# Mutating an antibody Fv against a halobacterial growth inhibitor

The target was a growth inhibitor from Halobacteria: MRDERCDVVIAVDPFRGDSSGRPFLIVGSEETPFHGEQYIALSLTTRTWYDERLPLNEGDWDDGGAPRSSSIMPWSVNSIDADLIERYQGRLGTDVVDEATTRLVEYVGPD

The starting Fv, numbered sequentially along each chain: VH: QVQLVQSGAEVKKPGASVKVSCKAFGYTFLDEYSHWVRQAPGQGLEWVGWIMMQYGTTNYAQKFQGRVTMTRDTSISTAYMELSRLRSDDTAVYYCARSSVYDVDGAIWGQGTMVTVSS VL: DIQMTQSPSSVSASVGDRVTIACRASESVEKHVNWYQQRPGKAPQLLIYAADYLESGVPSRFSGSGSGTDFTLTINSLQPEDFATYYCQQDYSPRPTFGGGTKLEIK

Computed backbone of the complex, before any changes:
Amino acid sequence: MRDERCDVVIAVDPFRGDSSGRPFLIVGSEETPFHGEQYIALSLTTRTWYDERLPLNEGDWDDGGAPRSSSIMPWSVNSIDADLIERYQGRLGTDVVDEATTRLVEYVGPD
Amino acid sequence: QVQLVQSGAEVKKPGASVKVSCKAFGYTFLDEYSHWVRQAPGQGLEWVGWIMMQYGTTNYAQKFQGRVTMTRDTSISTAYMELSRLRSDDTAVYYCARSSVYDVDGAIWGQGTMVTVSS
Amino acid sequence: DIQMTQSPSSVSASVGDRVTIACRASESVEKHVNWYQQRPGKAPQLLIYAADYLESGVPSRFSGSGSGTDFTLTINSLQPEDFATYYCQQDYSPRPTFGGGTKLEIK
């Protein structure tokens, strides 16, 4: 299993069970406390009406990909327990991950 | 597997209100939509609205604006739909359905709640 | 709101037949169209999502196609359990809408 920044992993929805796993982008670095046990991650979405979403193209994937047209939600921060990760989906290029985290920092601050 | 269980059938008089509940059994993420869809006898499916479970924000079909209120209690994974000033043409089965921001709308459905409005 | 127009409203067919159901959106919904099967007295069940992906557990005799405004559900080699009502639905906009339904009846 990959557990590095830029990896997209399928995590079991803790509220939906095994068959409802969905993708999350790991944005936390190895310096994050408890890295390897839990991860700072952003949700992906297939919804098209969030103007703030960051759409993904095939060229944004360094490895693997998504079966559906997907976007990063830079405001949708999650702490994902490593035990909930079912599998690796792919890896995004650092440029798009850096863009996503830059947007997250703008939302959080500081001013 | 996740199941949505709705409250039981209701019989109401015109002008009254009805509140239907929809409880999710299993885990749910905070960023879920809880939809309500109704179906009058012999008719098609009609979307009523959704509530976003995490924030409580709502979106209602124009037809129901001013008569419908959707609420939720995230501590028990339950969504509610209240429809007021009932008319006989509100007689329908009311379904709840859930999705995440990644899933299609209506990926998981409740069993339906029959609401009958009659004198 | 985006209107979904479904045709035909009903169709009679025999076991083993091929049936095609059409759905047209009033404006482009890209590939954000879902197809549902509803048996009498039951909640709808998802068959096809994103225009042409089969939901888990759905038989391969079901297929979807289309993009933009014109979409098709095809059922090859009908089985007795396929006699039901079918709905298309767009989830491109924040206010999803359904087609009027197509009742598939045994002949």

All structures and binding effects here were computed predictions, not bench measurements.

## Variant 1

The mutations were Y to V at heavy position 55, which had no stable target contact, and Y to F at light position 53, which rested against target P67. Of parent and variant, the better predicted binder was the variant, and it became the new parent.

The pose shifted: light F53 lay against target R68, heavy Y33 gained a hydrogen bond to target W49, and heavy D31 lost its salt bridge to target R22. Heavy V55 stayed off the target, but either mutation could have driven the gain.

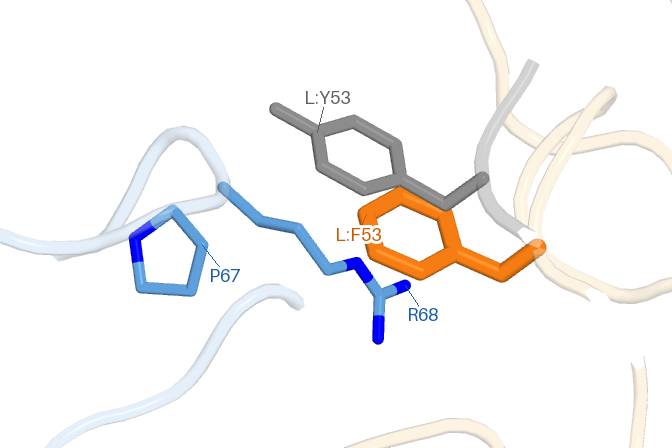
Y to F at light position 53 near target P67 and R68, with the old side chain gray, the new one orange and target residues blue. The close-ups each come from a single predicted structure, whose polar contacts are dashed; the text follows the consensus of the predictions, so the two can differ.

## Variant 2

A to V at heavy position 107 changed a CDR-H3 residue with no lasting target contact. The parent was predicted to be outperformed, so the valine was carried forward.

It made no contact either, but hydrogen bonds appeared from heavy T28, S100 and Y102 to target D13, R22 and S43, respectively. The bulkier side chain may have steadied the loop.

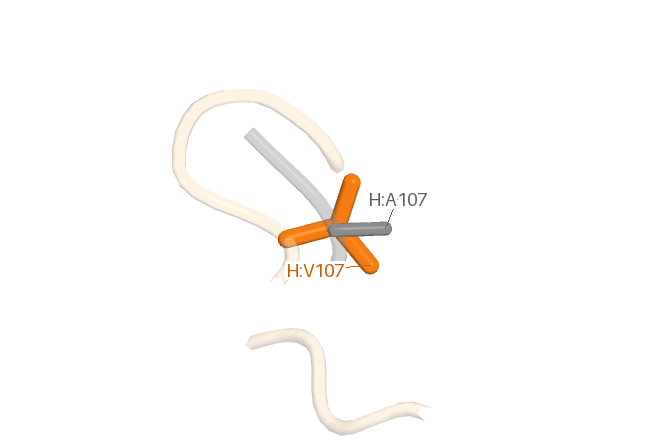
A to V at heavy position 107, with no target residue near enough to draw.

## Variant 3

G to S at heavy position 106 came with S to G at light position 93. The glycine's backbone had hydrogen-bonded to target R16, while the serine grazed target W49. Modeling suggested that the Fv retained its affinity, and the parent stayed.

Heavy S106 only brushed target R16, and light G93 remained marginal. The backbone bond was apparently dispensable.

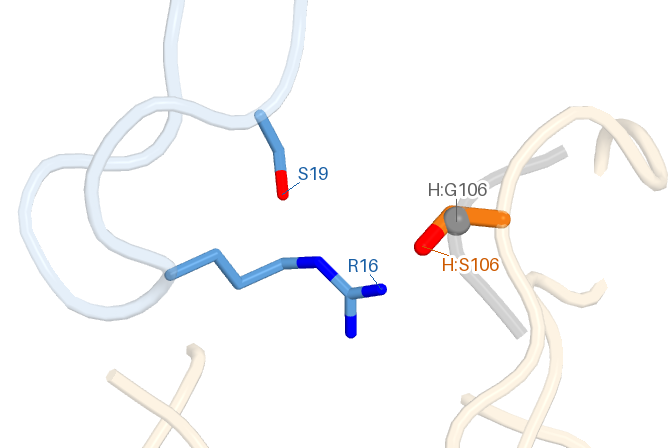
G to S at heavy position 106, with target R16 and S19.

## Variant 4

This variant combined Y to F at heavy position 102 with D to F at heavy position 103. The tyrosine sat against target R22, S43, T45 and M73 and hydrogen-bonded to S43 and S76. The aspartate formed salt bridges with target R22 and R68 and hydrogen bonds with T46. Together the mutations lowered predicted affinity, and they were dropped.

Both new rings packed against the target, but those side-chain polar bonds were gone. Nonpolar contact probably could not replace them in this arginine-rich patch.

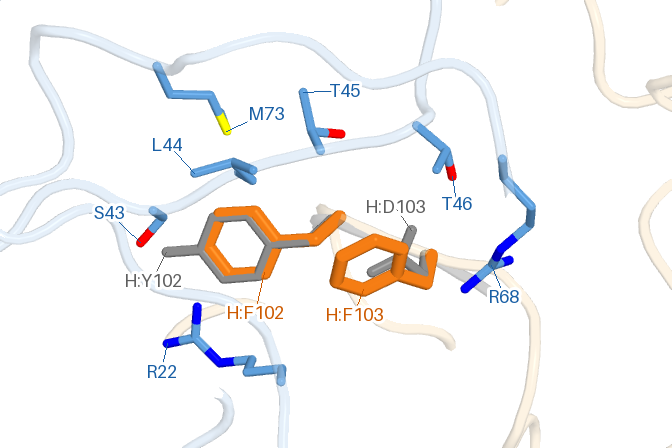
Y to F at heavy position 102 and D to F at 103, near target R22, S43, T46 and R68.

## Variant 5

D to G at heavy position 105 replaced an aspartate that formed a salt bridge with target R68. The computed binding call was a loss, so the parent was kept.

Glycine had no steady hold on the target, and heavy Y102 lost its packing against target T45. The missing charge, a floppier loop or both could have been responsible.

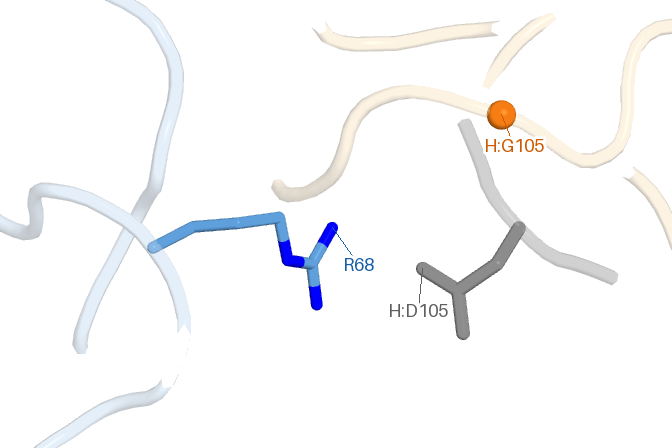
D to G at heavy position 105, beside target R68.

## Variant 6

Y to I at heavy position 33 replaced a CDR-H1 ring that leaned on target W49 and hydrogen-bonded to W49 and Y50. Neither parent nor variant was the better predicted binder, and the tyrosine stayed.

Isoleucine kept the packing without the hydrogen bonds, while heavy W50 and M52 settled against target W49 and Y50, respectively. This added nonpolar contact may have compensated.

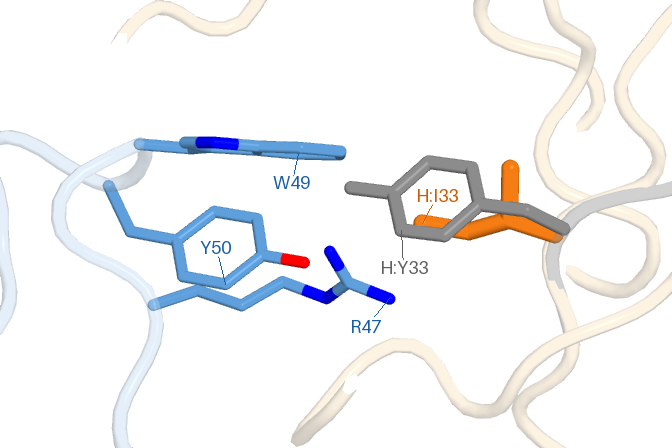
Y to I at heavy position 33, with target R47, W49 and Y50.

## Variant 7

Here Y to F at heavy position 102 was made alone, removing the hydroxyl that bonded to target S43 and S76. The parent was predicted to be matched as a binder and remained in place.

Phenylalanine preserved the ring packing and the backbone bonds to target T45 and T46. The hydroxyl therefore looked optional, which pointed to heavy position 103 as the likely problem in variant 4.

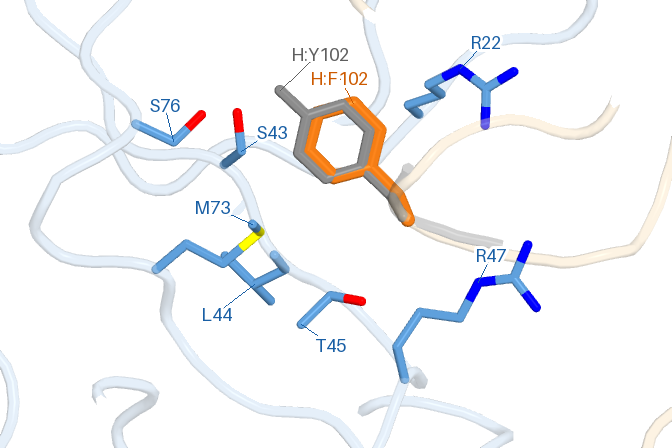
Y to F at heavy position 102, among target R22, S43, T45, M73 and S76.

## Variant 8

D to Y at heavy position 103 was paired with G to D at heavy position 106. The aspartate had engaged target R22, T46, R47 and R68, and the glycine backbone target R16. Modeling suggested that the Fv lost a great deal of affinity, and the pair was discarded.

No reliable pose emerged, so contacts could not explain the result. Losing the carboxylate at 103 was a plausible cause, though the other mutation may have contributed.

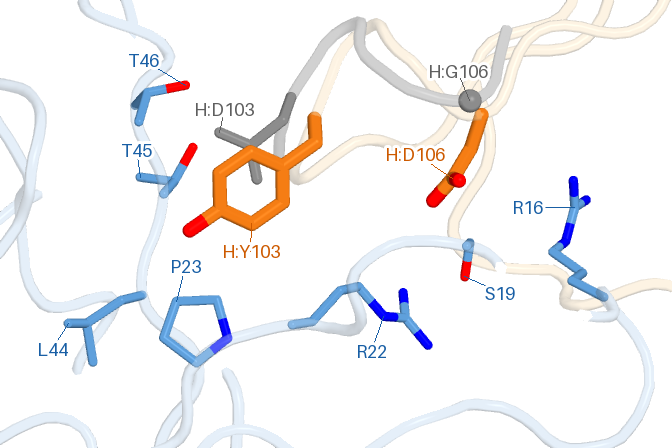
D to Y at heavy position 103 and G to D at 106, near target R16, R22 and T46.

## Variant 9

Y to W at heavy position 102 accompanied Y to S at light position 92. The heavy tyrosine nestled among target R22, S43, T45 and M73, and the light one lay against target T48. The mutations sharply lowered predicted affinity and were not kept.

Tryptophan reached target L44 but left S43 and M73, while serine retained only a backbone bond to target T48. An oversized ring, lost light-chain packing or both may have been to blame.

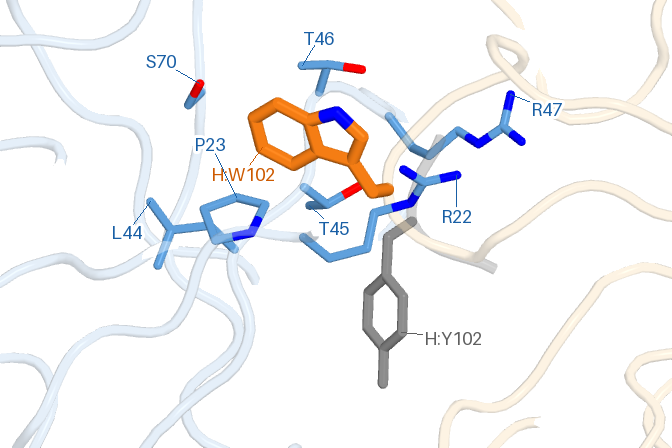
Y to W at heavy position 102, with target R22, L44, T45 and T46.

## Variant 10

The mutations were Y to P at heavy position 102 and G to R at heavy position 106. Both old residues made backbone hydrogen bonds, the tyrosine to target T45 and T46 and the glycine to target R16. The predicted binding call was a large loss, leaving the parent unchanged.

The Fv could not be placed with confidence, so any explanation was tentative. Proline lacks both an aromatic ring and a backbone NH, and arginine may have been repelled by target R16.

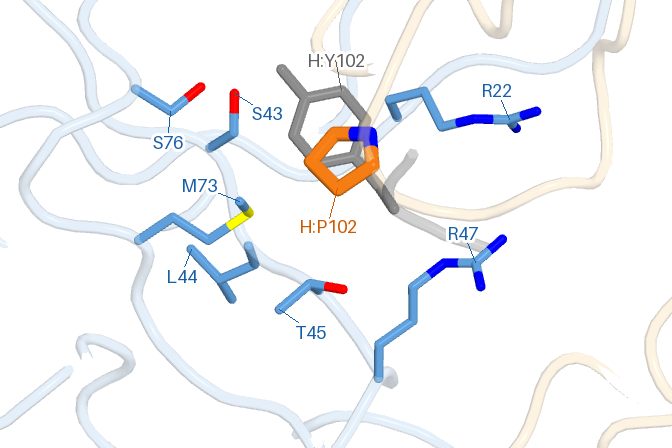
Y to P at heavy position 102, near target R22, S43, T45 and M73.

## Variant 11

Y to G at heavy position 33 was combined with F to L at light position 53. The tyrosine had contacted target W49 and Y50, and the phenylalanine target P67 and R68. The parent was predicted to be much the better binder and was retained.

The pose moved, heavy G33 lost touch with the target, and light L53 kept only target R68. Since isoleucine had been tolerated at heavy 33, some bulk there probably mattered, although the leucine's share could not be separated.

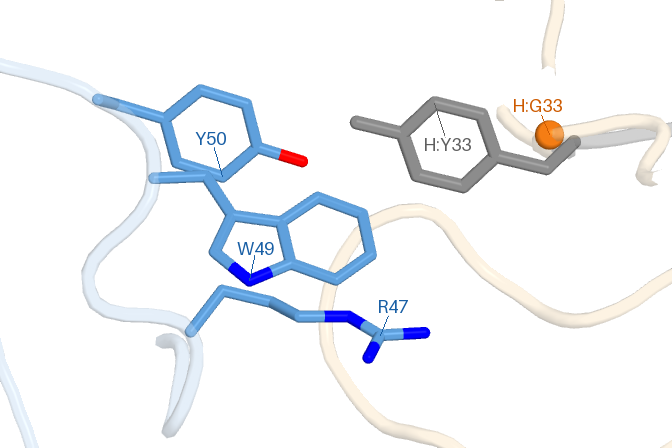
Y to G at heavy position 33, with target R47, W49 and Y50.

## Variant 12

F to S at heavy position 29 came with V to S at heavy position 104. The old residues only skimmed target D13 and R47, respectively. Modeling suggested that the Fv gained affinity, and this variant became the parent.

Heavy S29 tucked against target F15 with a backbone-to-backbone hydrogen bond, and heavy S104 hydrogen-bonded to target R47. The small polar residues may have fitted more closely, outweighing the loss of the bonds gained in variant 2. Neither was tested alone.

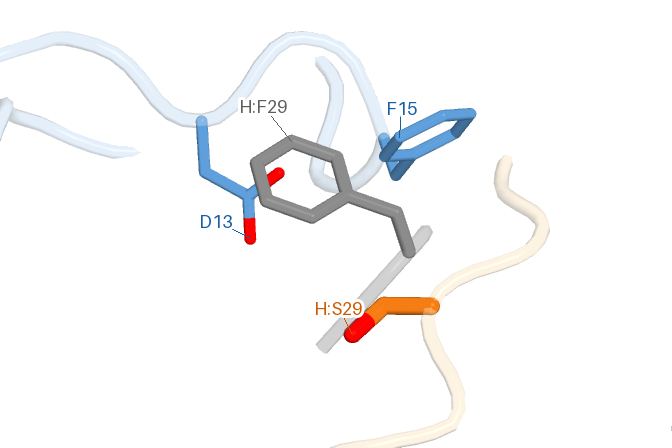
F to S at heavy position 29 near target D13 and F15, with the old binder overlaid on the new pose.

## Variant 13

A to E at light position 50 was paired with S to E at light position 93. The alanine touched target R68, and the serine grazed target W49. Neither parent nor variant came out ahead in predicted binding, so the parent stayed.

The glutamates kept those same contacts. Light E50 formed no salt bridge with target R68, which may explain why the added charge brought nothing.

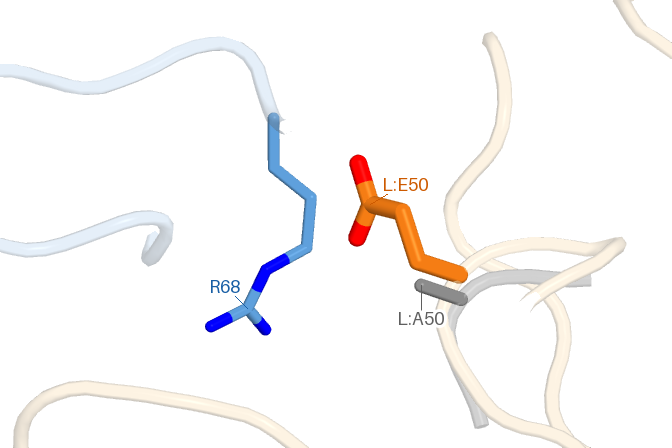
A to E at light position 50, beside target R68.

## Variant 14

V to I at heavy position 101 enlarged a residue whose backbone hydrogen-bonded to target Y50. The mutation left predicted affinity about the same and was not adopted.

Isoleucine made the same bond, which presumably was indifferent to an extra side-chain carbon.

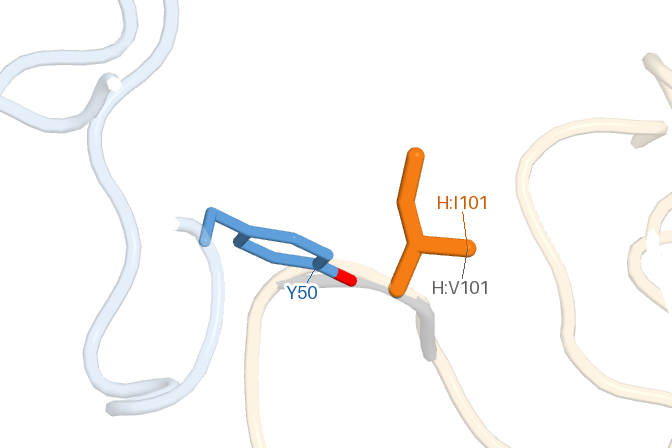
V to I at heavy position 101, beside target Y50.

## Variant 15

E to Q at heavy position 32 neutralized the salt-bridge partner of target R16. The computed binding call was no change, and the glutamate was kept.

Glutamine made no stable contact, while heavy Y27 came to rest on target F15. Either the salt bridge was worth little or that packing offset its loss.

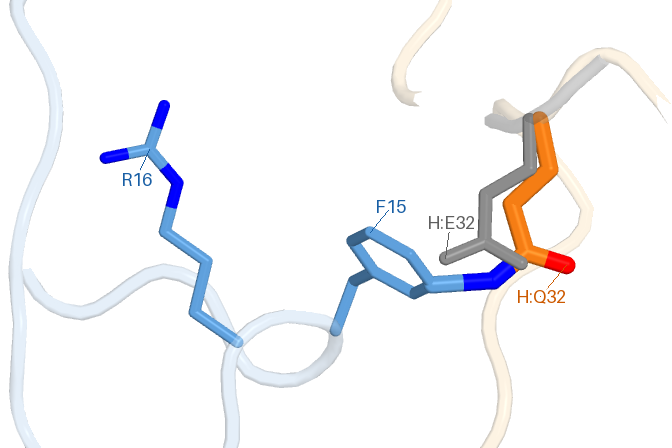
E to Q at heavy position 32, with target F15 and R16.

## The best design and what the predictions favored

Variant 12 was the best overall, predicted to bind far better than the start. It carried F to S at heavy position 29, Y to V at 55, V to S at 104 and A to V at 107, plus Y to F at light position 53.

Its sequence: VH: QVQLVQSGAEVKKPGASVKVSCKAFGYTSLDEYSHWVRQAPGQGLEWVGWIMMQVGTTNYAQKFQGRVTMTRDTSISTAYMELSRLRSDDTAVYYCARSSVYDSDGVIWGQGTMVTVSS VL: DIQMTQSPSSVSASVGDRVTIACRASESVEKHVNWYQQRPGKAPQLLIYAADFLESGVPSRFSGSGSGTDFTLTINSLQPEDFATYYCQQDYSPRPTFGGGTKLEIK

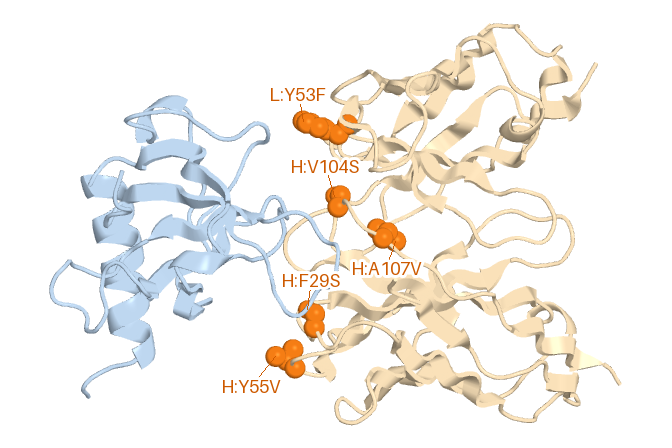
The final complex, with the target pale blue, the binder pale orange and side chains that differ from the start as orange spheres.

The predictions favored an interface centered on CDR-H3, with its backbone bonded along target T45 to R47. Heavy 102 suited tyrosine or phenylalanine, and heavy 103 an aspartate facing target R22 and T46. Aspartate also beat glycine at heavy 105, although its salt bridge was absent from the final pose, and valine beat alanine at heavy 107 without touching the target.

Around that core, heavy 33 accepted tyrosine or isoleucine against target W49. Serines at heavy 29 and 104 were favored as a pair. The best design also kept light D91 paired with target R47, and aromatic rings at light 53 and 92 against target P67, R68 and T48.

The predictions argued against aromatics at heavy 103, tryptophan or proline at heavy 102, charged residues at heavy 106 and glycine at heavy 33, though each was tested only alongside another mutation. Simply adding acidic residues at the edge of this arginine-rich site gave no predicted benefit.